Q: The target is the phosphocarrier protein HPr: MSEANGQPLVRELPILNKKGLHARASAKFVQTVENFPDAEVKVTRNGETVHGSSIMGLMMLSAGIGSSITVETSGAQAAEAMAAIEALLADRFHEEE
The starting binder is a nanobody: QVQLQESGGGLVQAGGSLRLSCAASGTIVSINEMGWYRQAPGKEREFVATINKSGYIYYADSVKGRFTISRDNAKNTVYLQMNSLKPEDTAVYYCAVFVISYGSGSGDTLYWGQGTQVTVSS

This is the structural model for those sequences.
Amino acid sequence: MSEANGQPLVRELPILNKKGLHARASAKFVQTVENFPDAEVKVTRNGETVHGSSIMGLMMLSAGIGSSITVETSGAQAAEAMAAIEALLADRFHEEE
Amino acid sequence: QVQLQESGGGLVQAGGSLRLSCAASGTIVSINEMGWYRQAPGKEREFVATINKSGYIYYADSVKGRFTISRDNAKNTVYLQMNSLKPEDTAVYYCAVFVISYGSGSGDTLYWGQGTQVTVSS
């Protein structure tokens, strides 16, 4: 039985850190995604979709505190990637604020 | 520290082509993402194109189909092939490099080049 490149998971996740998807937060997002080489991650805000492995793409979304992003994960590690991303955002990208 | 050397700018007629290059040097670090921004007089600096270390590429809508970004990881060099140039492409073009630091105390850093002028005459 093979694990199919499966159904994508889609979640709308709030931005809880004061600075939002600025350079450091975007880098931490990408580092988290890179832990899951068998997952593909896409991030959408206001109709603009960027790849979750692009720091400059994520910054371009301009997602500030109080906004949300839509995260889509697919592939064999989609569930693990989504869980890690949710934890990162809930922990405010490990930022004091 | 990372130093960026841009080249390839100049004056070209509308419809023409230019190729920009940017080589990164200095302290050996892992370069996560390289790209290009531009700034026309009186306007904010705007995103043009980026390519990450795995080869994922993203373009601004205004340049899609005309510009092509590529990188040579062995040379830490990013290129921007600009075709079908228009007068509205006139700007100073800036190389940008994002370095992820894995050491204590050093943060992730976005480095900028000094810029190279591209002028497209009608």
Where do they meet?

A: The structures and binding effects described here are all predictions, not measurements. Numbering runs sequentially along each chain, without an antibody scheme. The binder's Glu33, in CDR1, hydrogen-bonds to the target's Ser54 and to the backbone of Ile55 and Met56, in a helix. CDR2 lies against the target's His51 and Ser54, and CDR3 against its Ala23, Ala27, Gln31 and Ile55.

Q: What is the impact of mutating the binder's phenylalanine 98 to valine?

A: Predicted binding strength increases greatly. In CDR3, Phe98 rests against the target's Ala23, Ala27 and Ile55. With valine the pose shifts, and this position meets the target's Ile55, Met56 and Met59. The smaller side chain may let the binder settle onto that hydrophobic patch. This mutant becomes the running best.

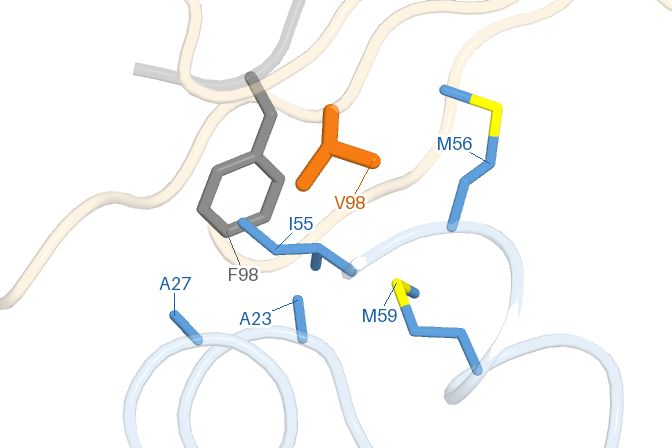
Phenylalanine 98 to valine beside target Ala23, Ala27, Ile55, Met56 and Met59, with the old side chain gray, the new one orange and target residues blue. Throughout, dashed lines are the polar contacts of just the one model drawn; the discussion ignores those that don't recur across predictions.

Q: Does the threonine 109 to glycine mutant hold the target more tightly?

A: Seemingly yes, in the prediction. This CDR3 position grazes the target's Ala23 before, and Ala23 and Met59 after. Such faint contacts explain little, though removing the side chain may ease crowding or let the loop bend. The mutation is kept.

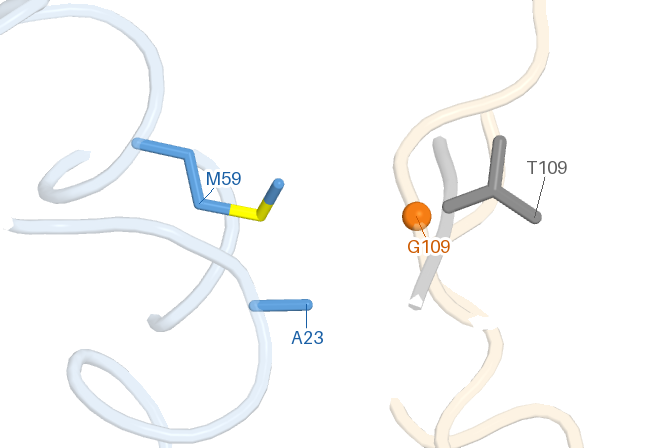
Threonine 109 to glycine, near target Ala23 and Met59.

Q: How would you characterise the outcome of leucine 110 to valine?

A: Impaired binding is predicted. Both side chains reach from CDR3 to the target's Met56 and Met59, but with valine, the binder's Thr50 loses Met56 and its Val98 loses Met59. The shorter residue probably supports this hydrophobic cluster less well. Leucine stays.

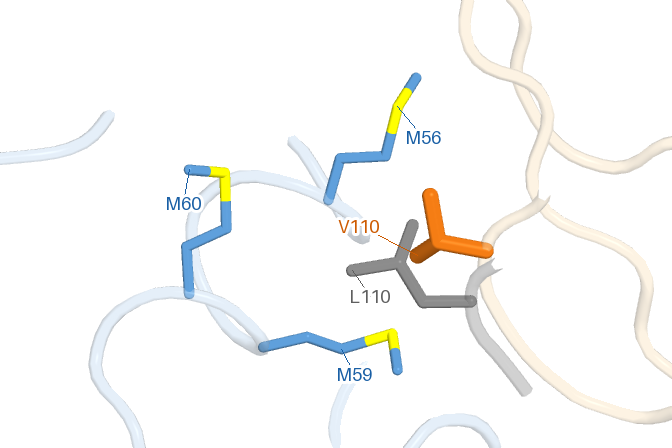
Leucine 110 to valine, beside target Met56, Met59 and Met60.

Q: If the running best acquires glycine 103 to asparagine, which way would binding move?

A: Probably nowhere; the prediction stays flat. The backbone of Gly103, in CDR3, hydrogen-bonds to the target's Arg24, whereas asparagine makes no lasting contact. That bond appears dispensable, but with nothing gained, glycine remains.

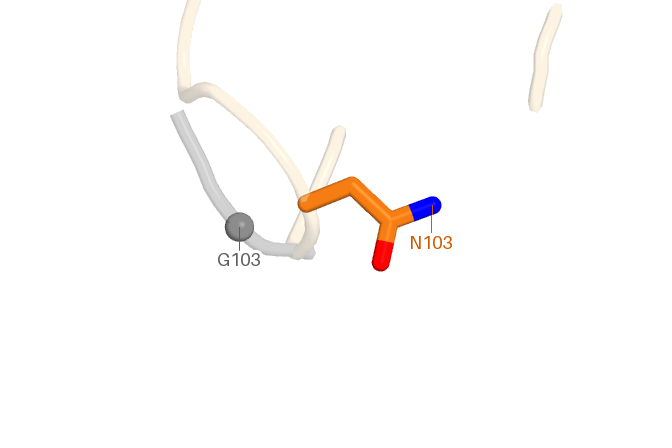
Glycine 103 to asparagine, with no target residue near enough to draw.

Q: Does the alanine 96 to glycine mutant gain or lose affinity?

A: Neither; computed affinity is about the same. Ala96, at the base of CDR3, sits against the target's Met56, which glycine only brushes. The binder's Glu33 also loses its packing there. These losses seem tolerable, and alanine is retained.

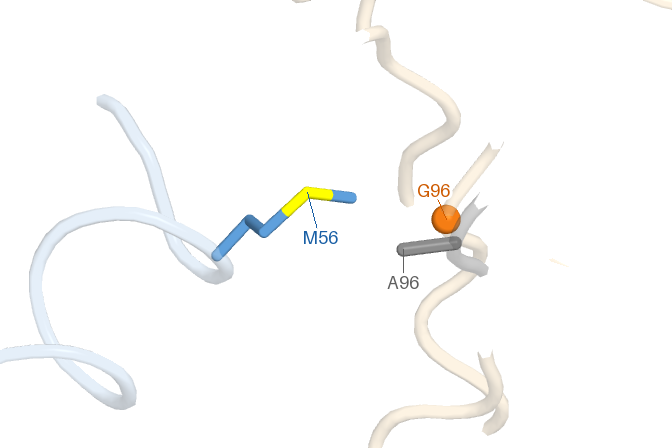
Alanine 96 to glycine, beside target Met56.

Q: What does glycine 103 to serine do to binding strength?

A: Predicted strength is essentially unaffected. The backbone hydrogen bond to the target's Arg24 gives way to a glancing contact. As with asparagine, losing it costs nothing evident, and the running best stands.

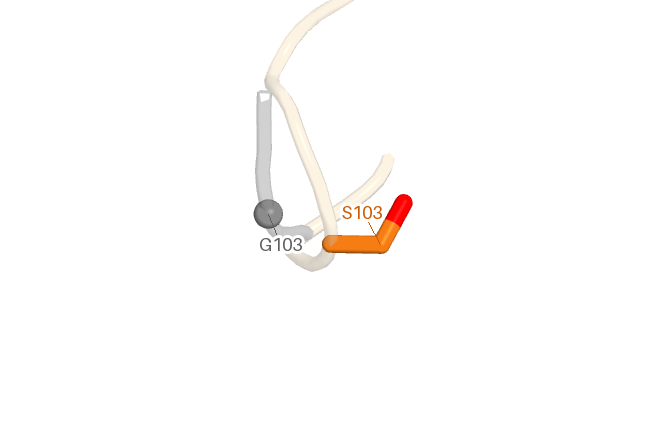
Glycine 103 to serine, with no target residue within drawing range.

Q: Does the valine 97 to lysine mutant grip more tightly?

A: Seemingly not; its modelled grip stays similar. Either residue at this CDR3 position only skims the target's Met56, so the new charge probably points away. Hydrogen bonds appear from the binder's Asn52 to the target's Ser53 backbone and from the binder's Ser54 to the target's Glu34, without net benefit. Valine stays.

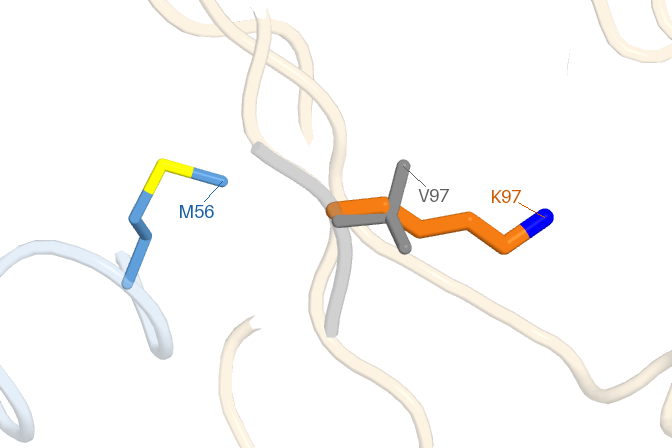
Valine 97 to lysine, near target Met56.

Q: What is the outcome of glycine 105 to asparagine?

A: Unchanged binding is expected. Both residues sit in CDR3 at the fringe of the target's Arg24, and the added amide finds no partner on the target. The mutation is not kept.

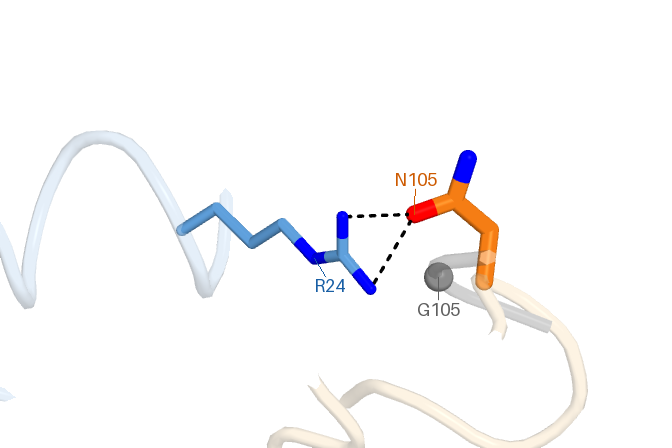
Glycine 105 to asparagine, near target Arg24.

Q: Suppose the running best takes on glycine 109 to tyrosine. Where does binding go?

A: Sharply downward, by prediction. Glycine lies just within reach of the target's Ala23 and Met59, while tyrosine keeps only the faint Ala23 contact. That difference hardly explains the drop, but glycine also outperforms threonine, suggesting this spot needs minimal bulk or a flexible backbone. Glycine stays.

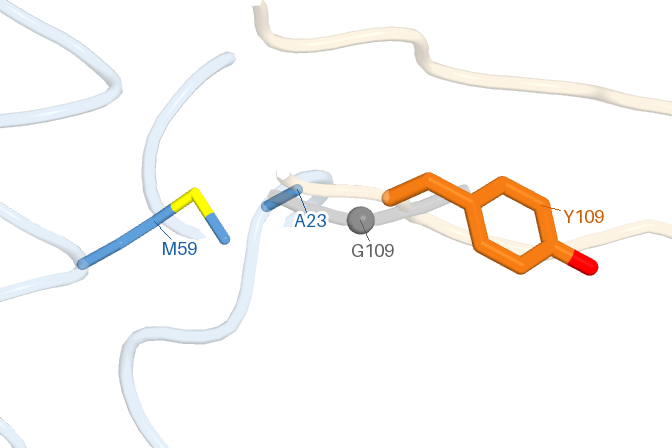
Glycine 109 to tyrosine, near target Ala23 and Met59.

Q: Is affinity gained or lost with tyrosine 56 to arginine?

A: The mutant gains predicted affinity. Tyr56, in CDR2, leans on the target's Ser53. Arginine preserves that contact and adds a salt bridge to the target's Glu34. The charge pairing plausibly outweighs the binder's Glu33 losing its packing against Ile55. This is the new running best.

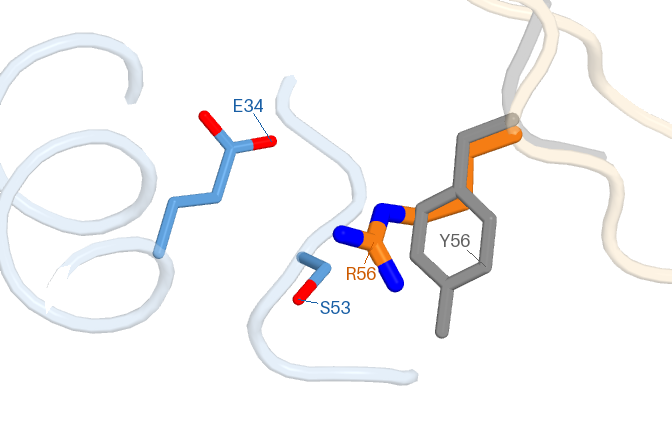
Tyrosine 56 to arginine, beside target Glu34 and Ser53.

Q: How does asparagine 32 to leucine affect binding strength?

A: Computed strength decreases. Both residues, in CDR1, touch the target's Ile55, so the more hydrophobic leucine finds no new partner. Elsewhere the changes are mixed: the binder's Tyr58 gains a hydrogen bond to the target's Ser53, for instance, while its Arg56 loses packing there. The cause is unclear, and asparagine remains.

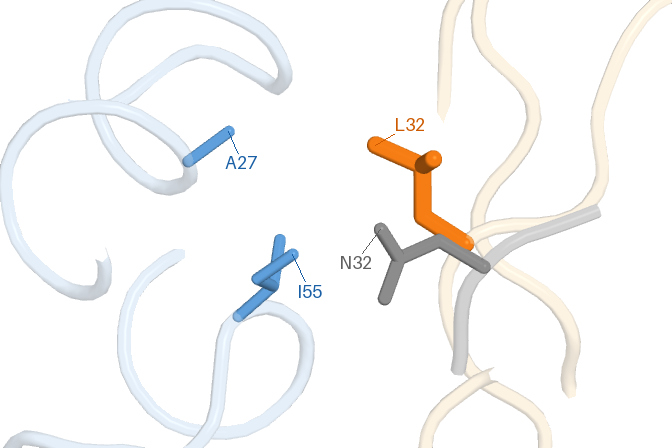
Asparagine 32 to leucine, beside target Ala27 and Ile55.

Q: Does the glycine 35 to arginine mutant hold on more firmly?

A: Seemingly not; its predicted grip loosens greatly. Gly35, in CDR1, scarcely meets the target's Met56. Arginine presses against it and hydrogen-bonds to the target's Ser54, but the binder's Tyr37 loses the target's Met60 and its Thr50 loses Met56. A long, charged side chain probably disrupts the packing around these methionines. Glycine is retained.

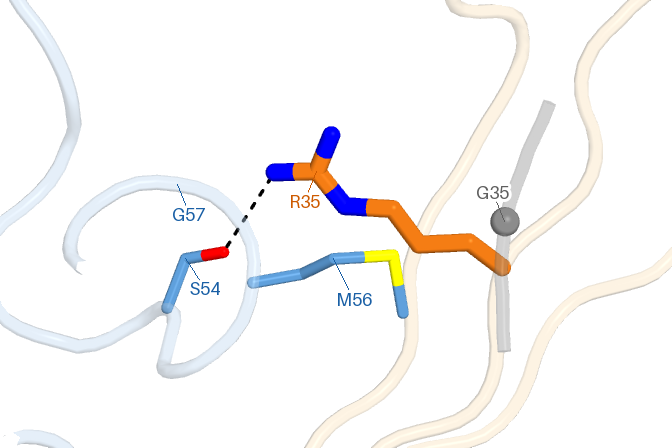
Glycine 35 to arginine, beside target Ser54, Met56 and Gly57.

Q: How would you describe the result of tyrosine 102 to leucine?

A: Essentially unchanged binding, as modelled. Tyr102, in CDR3, grazes the target's Arg24 and Gln31, and leucine only Arg24. The ring seems to contribute little, and the running best stands.

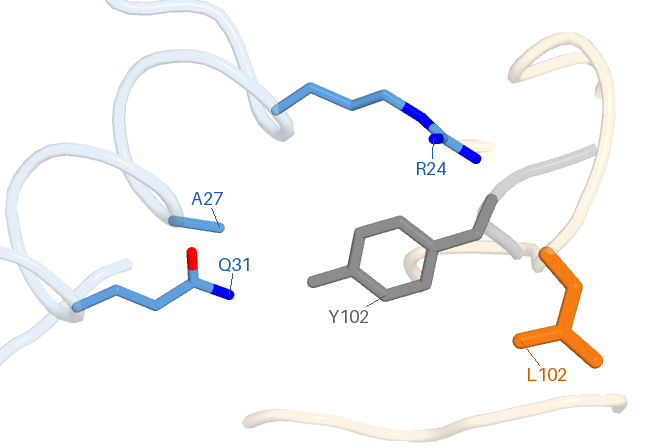
Tyrosine 102 to leucine, near target Arg24, Ala27 and Gln31.

Q: Which way would binding move with asparagine 32 to valine, glutamate 33 to phenylalanine and tyrosine 58 to histidine together?

A: Far downward, the prediction says. Phe33 covers the target's Ser54, Ile55 and Met56 but cannot make glutamate's hydrogen bonds to that serine and the helix backbone. Val32 has less contact with the target's Ile55, and His58, in CDR2, keeps the target's His51 and Ser53 but loses Ser54. The missing hydrogen bonds are a likely cause, though no mutant isolates them. None of these mutations is kept.

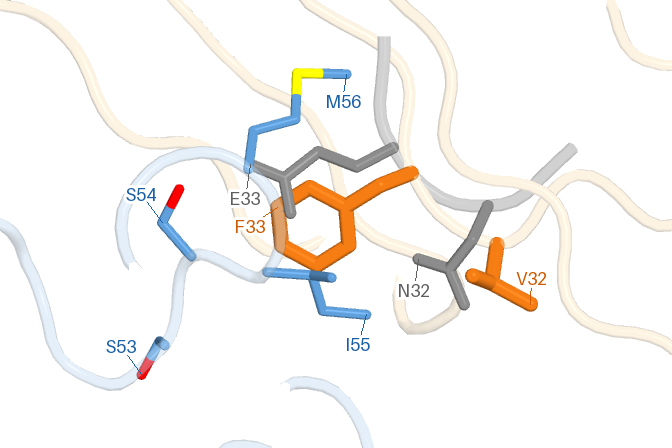
Glutamate 33 to phenylalanine and asparagine 32 to valine, beside target Ser53, Ser54, Ile55 and Met56.

Q: Does glycine 105 to proline raise or lower affinity?

A: Neither; predicted affinity is conserved. Proline makes fuller contact with the target's Arg24, while the binder's Gly103 loses its hydrogen bond there and its Thr50 loses the target's Met56. These changes may offset each other. Glycine stays.

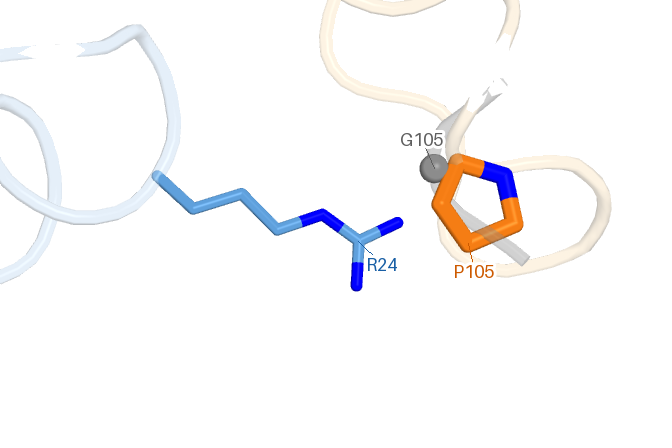
Glycine 105 to proline, beside target Arg24.

Q: What is the combined impact of asparagine 52 to leucine, tyrosine 58 to asparagine and tyrosine 102 to histidine?

A: Predicted binding strength increases. In CDR2, Asn52 only skirts the target's Glu34 and Ser53, whereas leucine nestles against its Val30, Glu34 and Ile55. Asn58 gives up tyrosine's contact with the target's Ser54, keeps His51, and hydrogen-bonds to Ser53's side chain and backbone. His102 stays peripheral, near the target's Arg24. Added hydrophobic and polar contacts could both help, but the credit cannot be divided. All three are carried forward.

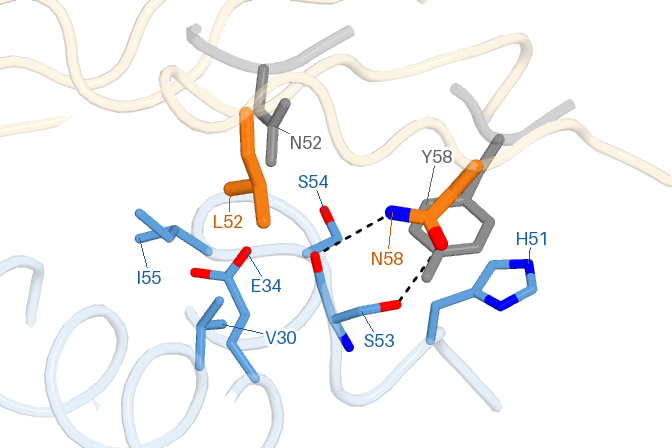
Tyrosine 58 to asparagine and asparagine 52 to leucine, beside target Val30, Glu34, His51, Ser53, Ser54 and Ile55.

Q: Which design is best overall?

A: That one, with Leu52, Arg56, Asn58, Val98, His102 and Gly109. It is predicted to bind far better than the start, with a confidently modelled interface.
Its sequence is: QVQLQESGGGLVQAGGSLRLSCAASGTIVSINEMGWYRQAPGKEREFVATILKSGRINYADSVKGRFTISRDNAKNTVYLQMNSLKPEDTAVYYCAVVVISHGSGSGDGLYWGQGTQVTVSS

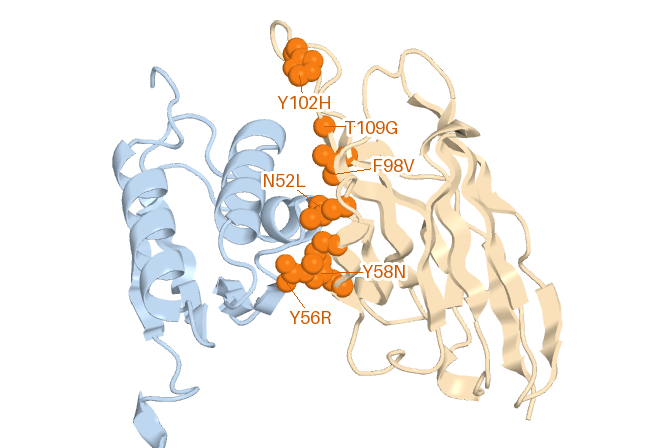
The whole final complex, with the target pale blue, the binder pale orange and side chains that differ from the start as orange spheres.

Q: What does this target want from a binder?

A: The predictions favor closely fitted hydrophobic side chains around the target's Ile55, Met56, Met59 and Met60. The binder supplies valine rather than phenylalanine at 98 and leucine rather than valine at 110, backed by framework Tyr37 and Trp112. Its Leu52 extends the packing to the target's Val30.

Polar partners surround that core. The binder's Glu33 bonds to the target's Ser54 and helix backbone, and its Asn58 to the target's Ser53. Arginine is favored over tyrosine at binder position 56, although in the final model it hydrogen-bonds to the target's Ser53, and its salt bridge to Glu34 is gone. The binder's Asp108 pairs with the target's Arg24, while the substitutions tried singly at nearby binder positions 102, 103 and 105 make little difference.

The predictions argue against bulky replacements for the binder's Gly35 and Gly109, against leucine at 32 and, less certainly, against giving up Glu33's hydrogen bonds.